# Nanobody recognition of a nucleoside diphosphate kinase

The target is a nucleoside diphosphate kinase from Bacillota.

Target sequence: MERTLVLIKPDGVRRKLIGKIISFYEKKNLNIIALKMLRVNRELAEEHYSQHKGRQYFNELIEYITEGKLCAMVIEGRDAITIVRNINGNKDPKIAPMGSIRGIYASDTTKNLVHASDNMENAEKEIKIWFPEFEIC

Starting nanobody, numbered sequentially along the chain: EVQLVESGGGLVQPGGSLRLSCAASGGSYRIAFMGWFRQAPGKEREFVAAIAMILGLTAYADSVKGRFTISADNSKNTAYLQMNSLKPEDTAVYYCAKFNEYGPDDWGQGTLVTVSS

Structure prediction before any mutation:
Amino acid sequence: MERTLVLIKPDGVRRKLIGKIISFYEKKNLNIIALKMLRVNRELAEEHYSQHKGRQYFNELIEYITEGKLCAMVIEGRDAITIVRNINGNKDPKIAPMGSIRGIYASDTTKNLVHASDNMENAEKEIKIWFPEFEIC
Amino acid sequence: EVQLVESGGGLVQPGGSLRLSCAASGGSYRIAFMGWFRQAPGKEREFVAAIAMILGLTAYADSVKGRFTISADNSKNTAYLQMNSLKPEDTAVYYCAKFNEYGPDDWGQGTLVTVSS
Repeated sequence: MERTLVLIKPDGVRRKLIGKIISFYEKKNLNIIALKMLRVNRELAEEHYSQHKGRQYFNELIEYITEGKLCAMVIEGRDAITIVRNINGNKDPKIAPMGSIRGIYASDTTKNLVHASDNMENAEKEIKIWFPEFEIC
Repeated sequence: EVQLVESGGGLVQPGGSLRLSCAASGGSYRIAFMGWFRQAPGKEREFVAAIAMILGLTAYADSVKGRFTISADNSKNTAYLQMNSLKPEDTAVYYCAKFNEYGPDDWGQGTLVTVSS
């Protein structure tokens, strides 16, 4: 059983896609084991994106994730990290598979609706960052 | 570090078919997406097709839709590109790639596909 961190970013919340996005994960029999909505402050955003510090795009990432409310969740299941990444699709709409969240809902704009941890090591770190109170059952 | 090994290129007449394969080995983590780009002489590398390795969701460039089919064998970390109804404008070096969500991050060495009479 793997666990992964998922965010529905502020554009996904603003566009009223929370329920539609969540349904993609539940249709694959993945378990949502934690879920909260919050407005992200700069400290949390910088911790989440700490590996990107010093890049030209770092401030853009921080401004985006803090621009409004988002949903954070922990998703659990067999191969959950890779399956959630498959469900989300690629950032570039031209490359994103047509059945993925980004393939269906993303446009030519720069905002990409969702985040998912890219591997087990980062999933463990990100879960602690976003859910420091989380008890493992 | 992931190594990508392509095979299946060659010379074929217009209207013919070829099947490319790309096997991935190494690396610490499961591969989420694989696919192909191609580069004709004097042109920029362009996207051809991609597949989500577990779920089998696909994306295609408009120029190949209906003629090319990408598939995957996740147990072997291998992707396949079936190329049918080939045209001279499909002539290019075809590069297998592994993708992260921002784009390709590892590449194969390329395999030449030549479509000519």

Nothing here is measured: the structures are computed, and each effect on binding is a judgment drawn from how a structure prediction model rates the interface.

## The surface around target Asn86 and Pro97

The first variant, L57M, alters a CDR2 leucine that lies against target Pro97, Gly99 and Ser100. Predicted binding is unchanged, so the starting design remains the parent, the best design so far and the basis for the next mutation. Methionine keeps these contacts and also reaches target Asn86, apparently without benefit.

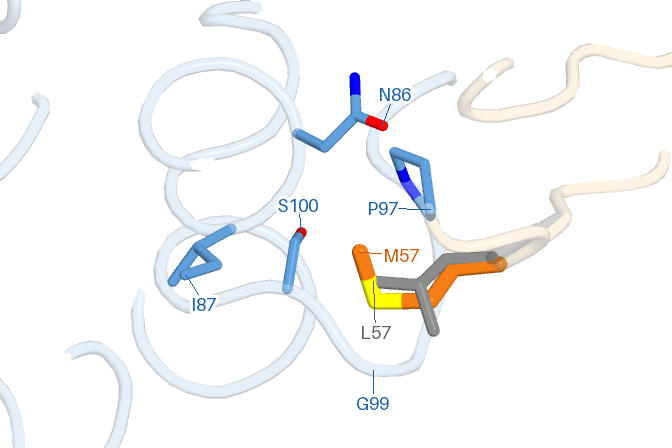
L57M beside target Asn86, Pro97, Gly99 and Ser100, with the old side chain in gray, the new one in orange and target residues in blue. The close-ups each come from a single predicted structure, whose polar contacts are dashed; some don't hold up in repeat predictions, and the text doesn't count them.

F33G removes a CDR1 ring that rests on target Arg85, Asn86, Gly89 and Pro97. The variant ranks far worse and is dropped. It cannot be placed on the target with confidence, which suggests that the broad surface of the ring helps to seat the nanobody.

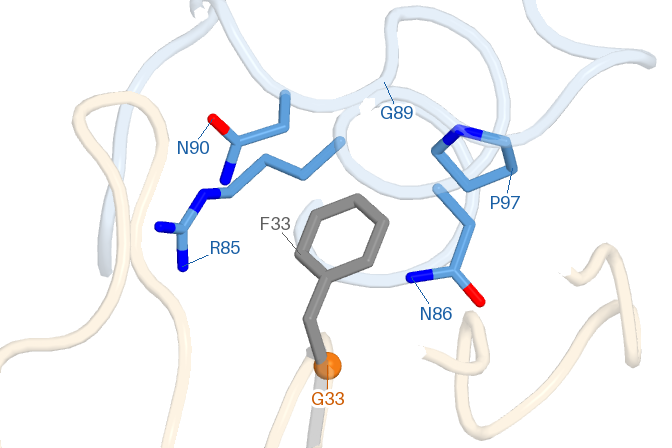
F33G with target Arg85, Asn86, Gly89 and Pro97.

A50V enlarges a CDR2 alanine that only grazes target Ile95. Predicted binding is improved, and this variant becomes the parent. Valine makes light contact with target Asn90, Ile95 and Pro97, while a backbone hydrogen bond between binder Glu101 and target Lys91 is lost. The added methyl groups may fill spare room beside a nonpolar part of the target loop, although such slight contacts leave the reason uncertain.

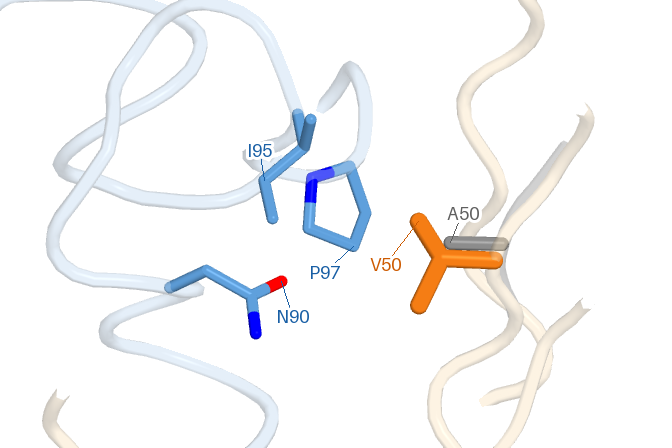
A50V with target Asn90, Ile95 and Pro97.

## CDR1 and CDR2 along the target's helices and adjoining loops

Y29F takes the hydroxyl from a CDR1 tyrosine that, in the current parent, touches target Asn119 and hydrogen-bonds to target Glu121. The mutation is computed to be unfavorable and is not kept. Phenylalanine still meets Asn119 but has no donor for the carboxylate of Glu121. That missing bond is the likely cost, even though binder Glu101 regains its backbone bond to target Lys91.

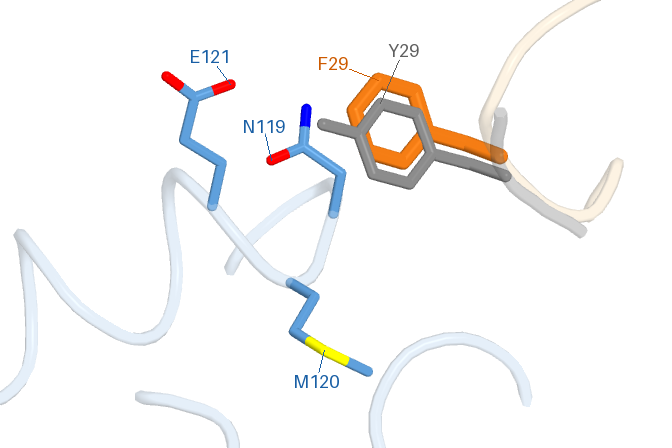
Y29F with target Asn119, Met120 and Glu121.

I31K puts a charge in place of a CDR1 isoleucine that has only marginal contact with target Thr82. The result is a far poorer predicted binder, with no reliable bound orientation. Direct contacts do not explain so large an effect. Isoleucine may support the shape of CDR1 in a way that a flexible, charged lysine cannot.

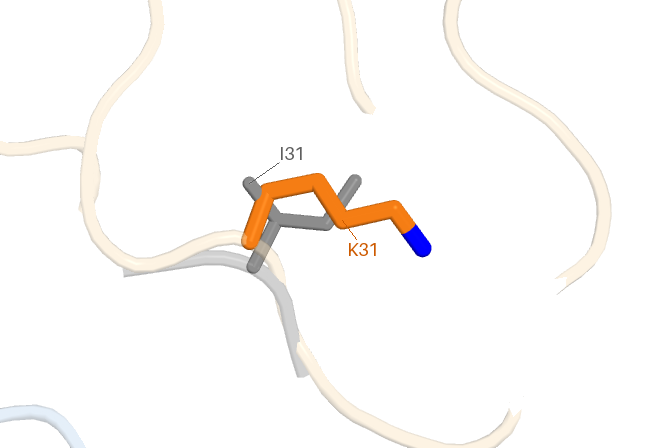
I31K, with no target residue near enough to be drawn.

I54L moves the branch point of a CDR2 side chain that sits against target Asp79, Thr82 and Ile83, at a position whose backbone hydrogen-bonds to target Asn86. The variant ranks about level with the parent, which is retained. Leucine loses touch with Ile83 but preserves the other interactions, so a nonpolar group of the same size seems adequate.

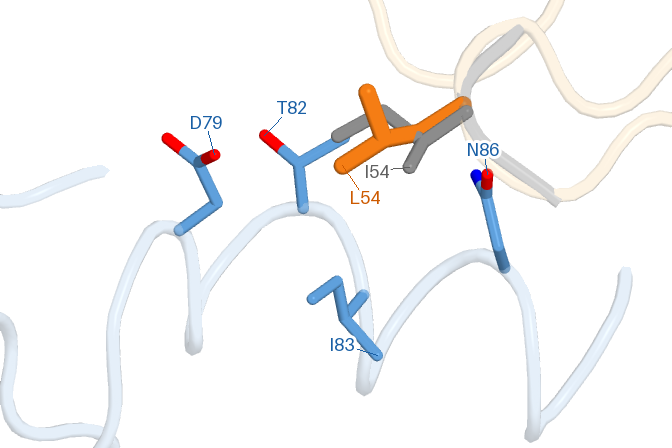
I54L with target Asp79, Thr82, Ile83 and Asn86.

F33Y adds a hydroxyl to the CDR1 ring, which in this parent contacts target Arg85, Asn86, Gly89, Asn90 and Pro97. The variant is a better predicted binder, and Tyr33 is carried forward with Val50. Tyrosine keeps all of that packing except against Arg85 and forms a hydrogen bond to the backbone of target Asn86. Elsewhere, binder Thr58 loses its backbone bond to target Met98. The gain probably comes from satisfying a polar backbone group while keeping the aromatic surface in place.

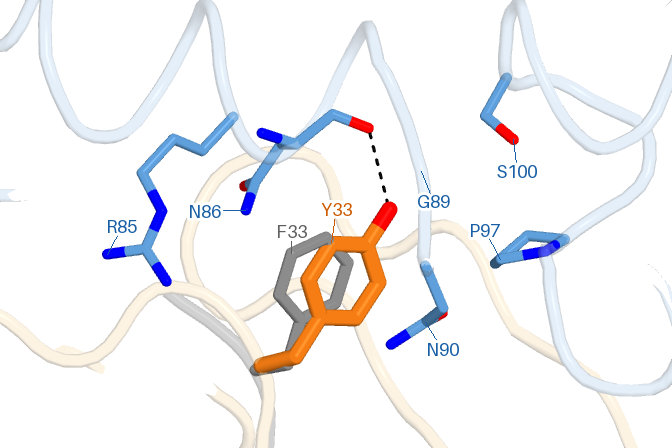
F33Y with target Arg85, Asn86, Gly89, Asn90 and Pro97.

Y29K substitutes lysine for the tyrosine that lies on target Asn119 and bonds to target Glu121. Predicted binding is reduced, and tyrosine stays. Lysine retains the Asn119 contact but forms neither a hydrogen bond nor a salt bridge with Glu121, and a new contact between binder Glu101 and target Lys91 does not compensate. As with phenylalanine, loss of the well-placed hydroxyl is the probable cause. An opposite charge nearby does not guarantee an ion pair.

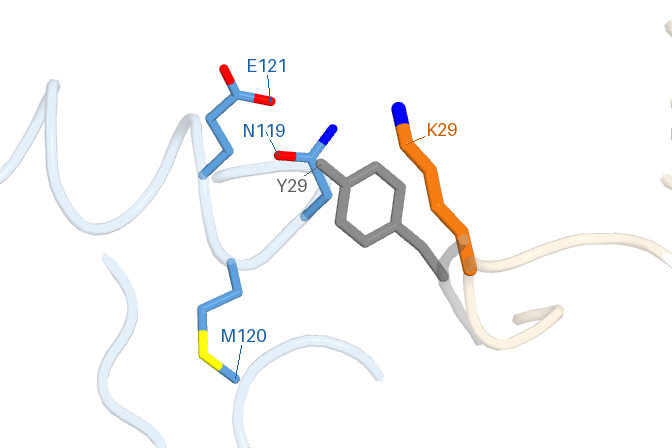
Y29K with target Asn119, Met120 and Glu121.

L57M is now made in the parent carrying Tyr33 and Val50, where the leucine still covers target Pro97, Gly99 and Ser100. Once again the computed effect is neutral, and leucine is kept. Methionine adds the same contact with target Asn86 as before, suggesting that either nonpolar side chain covers this patch well enough.

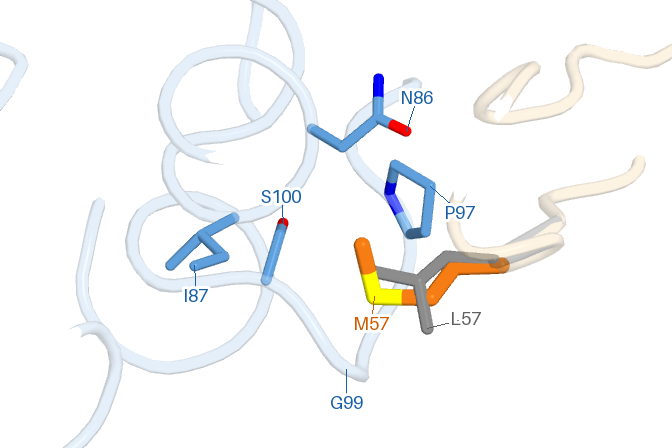
L57M in the newer parent, with target Asn86, Pro97, Gly99 and Ser100.

## CDR3 and CDR2 around target Lys91, Ile95 and Thr82

F99R replaces a CDR3 phenylalanine that leans on target Ile95. The mutation is computed to be favorable and joins Tyr33 and Val50 in the parent. Arginine gives up the Ile95 contact and hydrogen-bonds to target Asn90.

Other contacts shift with it. Binder Val50 settles against target Pro97, the backbone of binder Asn100 bonds to target Lys91, and binder Tyr102 leaves Lys91 and gains a hydrogen bond to target Tyr49. A long hydrogen-bond donor seems to suit this polar stretch of the target, though the benefit may owe as much to the rearranged neighbors as to arginine's own bond.

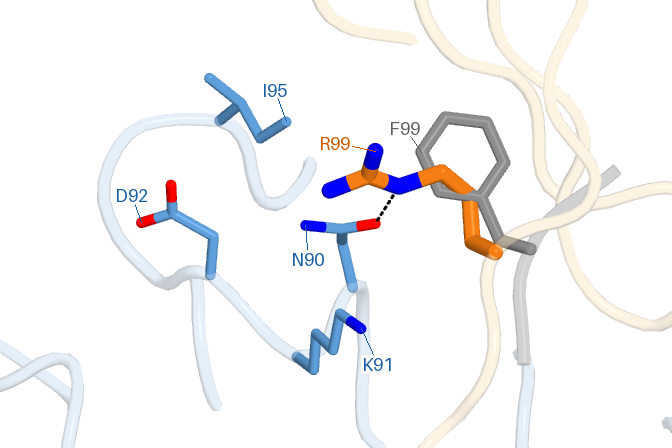
F99R with target Asn90, Lys91, Asp92 and Ile95.

I54N introduces an amide where isoleucine meets target Asp79, Thr82 and Ile83. Predicted binding is greatly reduced, and the variant is set aside. No dependable model of the complex emerges. Since leucine is tolerated here, the likely problem is the exchange of nonpolar bulk for a polar group that is costly to remove from water.

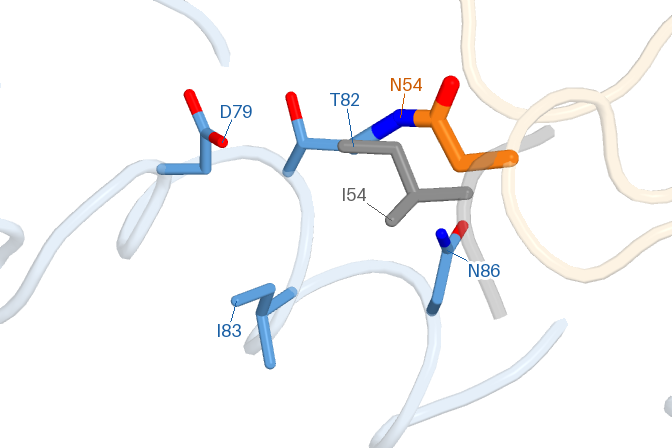
I54N with target Asp79, Thr82, Ile83 and Asn86.

E101D shortens a CDR3 acid that now forms a salt bridge with target Arg102. The variant ranks about the same and is not adopted. Aspartate pairs with target Arg85 instead, so one salt bridge appears to stand in for the other.

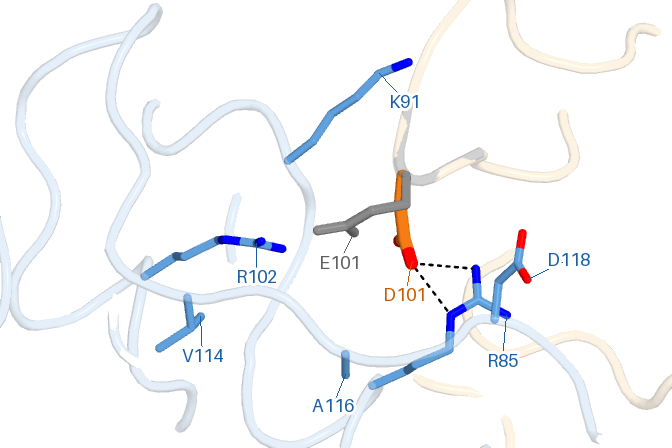
E101D with target Arg85, Lys91 and Arg102.

A59T gives a hydroxyl and extra bulk to a CDR2 alanine that touches target Pro97. There is no appreciable change in predicted binding, and alanine remains. Threonine contacts target Ile95 and hydrogen-bonds to its backbone, but binder Ile54 loses target Asp79 and binder Leu55 loses target Ile83. Gains in one part of CDR2 may be offset by losses in another.

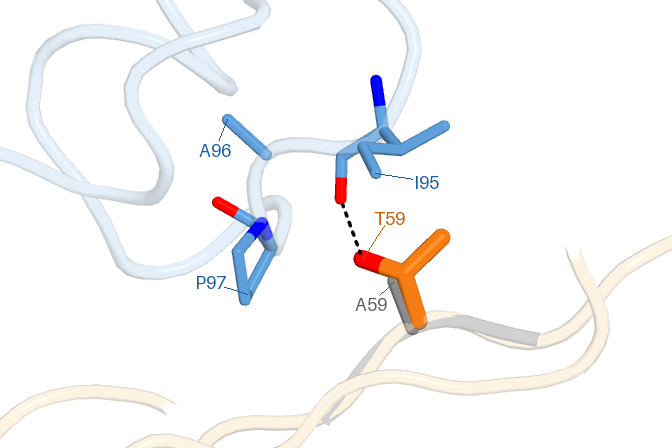
A59T with target Ile95, Ala96 and Pro97.

G103A adds a methyl group to a CDR3 glycine whose backbone hydrogen-bonds to target Lys91. The mutation is computed to be neutral, leaving the parent as it is. The backbone bond survives, while binder Arg99 comes close to the like charge of Lys91. The loop seems to have room for the methyl group but gains no packing from it.

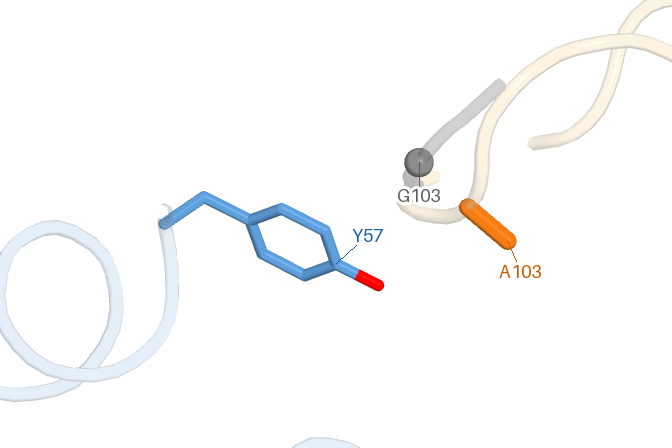
G103A with target Tyr57.

I54T places a smaller, more polar branched residue where isoleucine contacts target Asp79, Thr82 and Ile83. This variant ranks worse and is discarded. Threonine preserves the backbone bond to target Asn86 but loses the side-chain packing, and binder Tyr102 no longer rests on target His115. Taken with leucine and asparagine, it suggests that nonpolar bulk matters more here than the position of the branch.

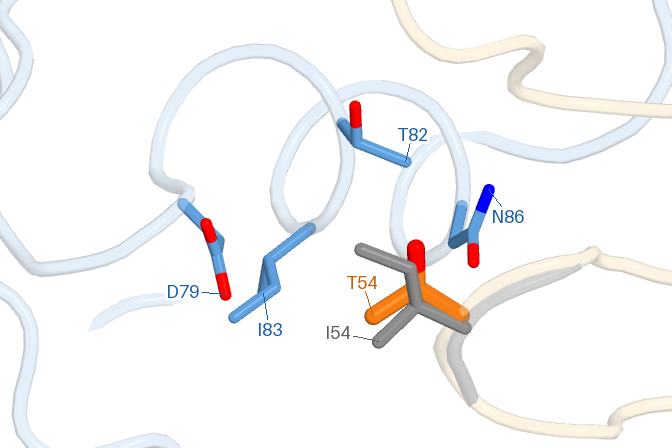
I54T with target Asp79, Thr82, Ile83 and Asn86.

## The rim at target Arg55 and the center at target Asn86

P104R exchanges a CDR3 proline that just brushes target Arg55 for arginine. Predicted binding falls sharply, so proline is kept. The variant has no trustworthy placement from which to read contacts. Proline may hold CDR3 in a suitable shape, and a positive charge near Arg55 may be repelled, but this mutation cannot separate the two explanations.

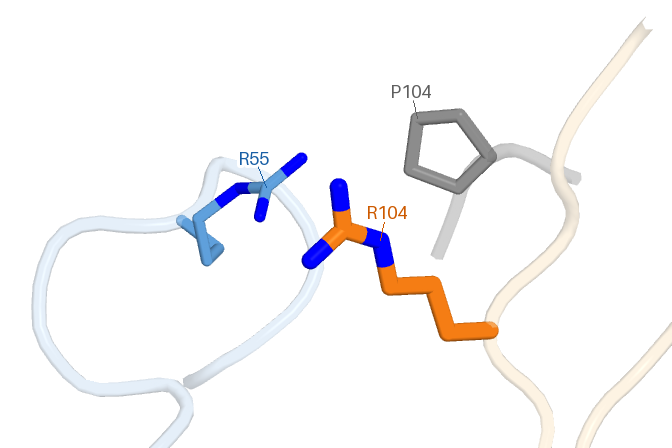
P104R laid onto the parent's pose, with target Arg55.

A52T enlarges a CDR2 alanine that sits directly against target Asn86. The mutation is computed to be strongly unfavorable and is not retained. Threonine still touches Asn86, but binder Tyr33 loses its packing against target Asn86 and Pro97. That ring now lies against target Arg85 and hydrogen-bonds to the backbones of target Arg85 and Gly89, while binder Ala59 also loses Pro97. The larger side chain probably crowds a close-fitting region, and the new hydrogen bonds do not repay the disturbed packing.

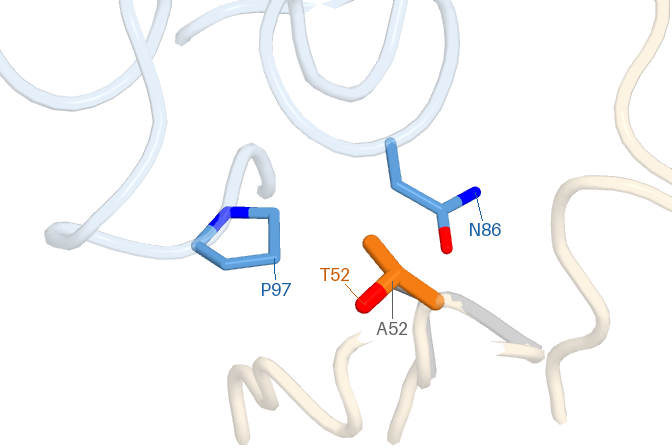
A52T with target Asn86 and Pro97.

Y33V puts valine in place of the tyrosine that covers target Asn86, Gly89 and Pro97 and bonds to the Asn86 backbone. The variant ranks far below the parent, which stands. As with glycine at this position, no convincing bound arrangement is found. A short nonpolar side chain apparently cannot replace the reach and flat face of an aromatic ring.

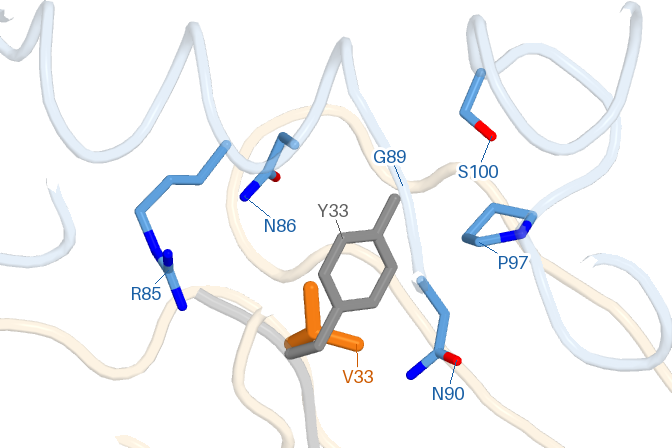
Y33V with target Arg85, Asn86, Gly89 and Pro97.

## The interface as a whole

The best design carries F33Y/A50V/F99R. It is a far better predicted binder than the starting nanobody, and its interface is modelled with confidence.

Final sequence: EVQLVESGGGLVQPGGSLRLSCAASGGSYRIAYMGWFRQAPGKEREFVAVIAMILGLTAYADSVKGRFTISADNSKNTAYLQMNSLKPEDTAVYYCAKRNEYGPDDWGQGTLVTVSS

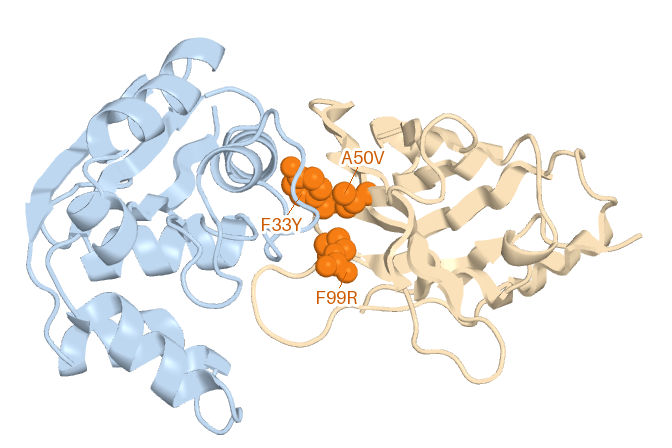
The final complex, with the target in pale blue, the binder in pale orange and the side chains of F33Y/A50V/F99R as orange spheres.

The predictions favor a binder that fits closely around target Asn86 and Pro97. Binder position 33 needs an aromatic ring, preferably tyrosine with its bond to the target backbone. Nearby, the small alanine is preferred to threonine at binder position 52, whereas valine is preferred to alanine at 50. Position 54 calls for a bulky nonpolar residue, isoleucine or leucine, against the target surface at Thr82, and position 57 accepts leucine or methionine. The backbones of binder Ala32, Ile54 and Leu55 also hydrogen-bond to target Asn86.

Around this center, the predictions favor well-placed polar groups: binder Tyr29 for target Glu121, and binder Arg99 for target Asn90. Either acid at binder position 101 finds a target arginine. The final model also has salt bridges from binder Arg30 to target Asp79 and from binder Asp105 to target Lys91, and it nests binder Tyr102 among target Tyr49, His52, Leu61 and His115, although no variant tests these three binder residues.

The changes to avoid in the binder, on these predictions, are removing the ring at 33, adding bulk at 52, making 54 polar and giving up the hydroxyl at 29. Positive charges in place of Ile31 or Pro104 are also strongly disfavored, even though both residues scarcely touch the target.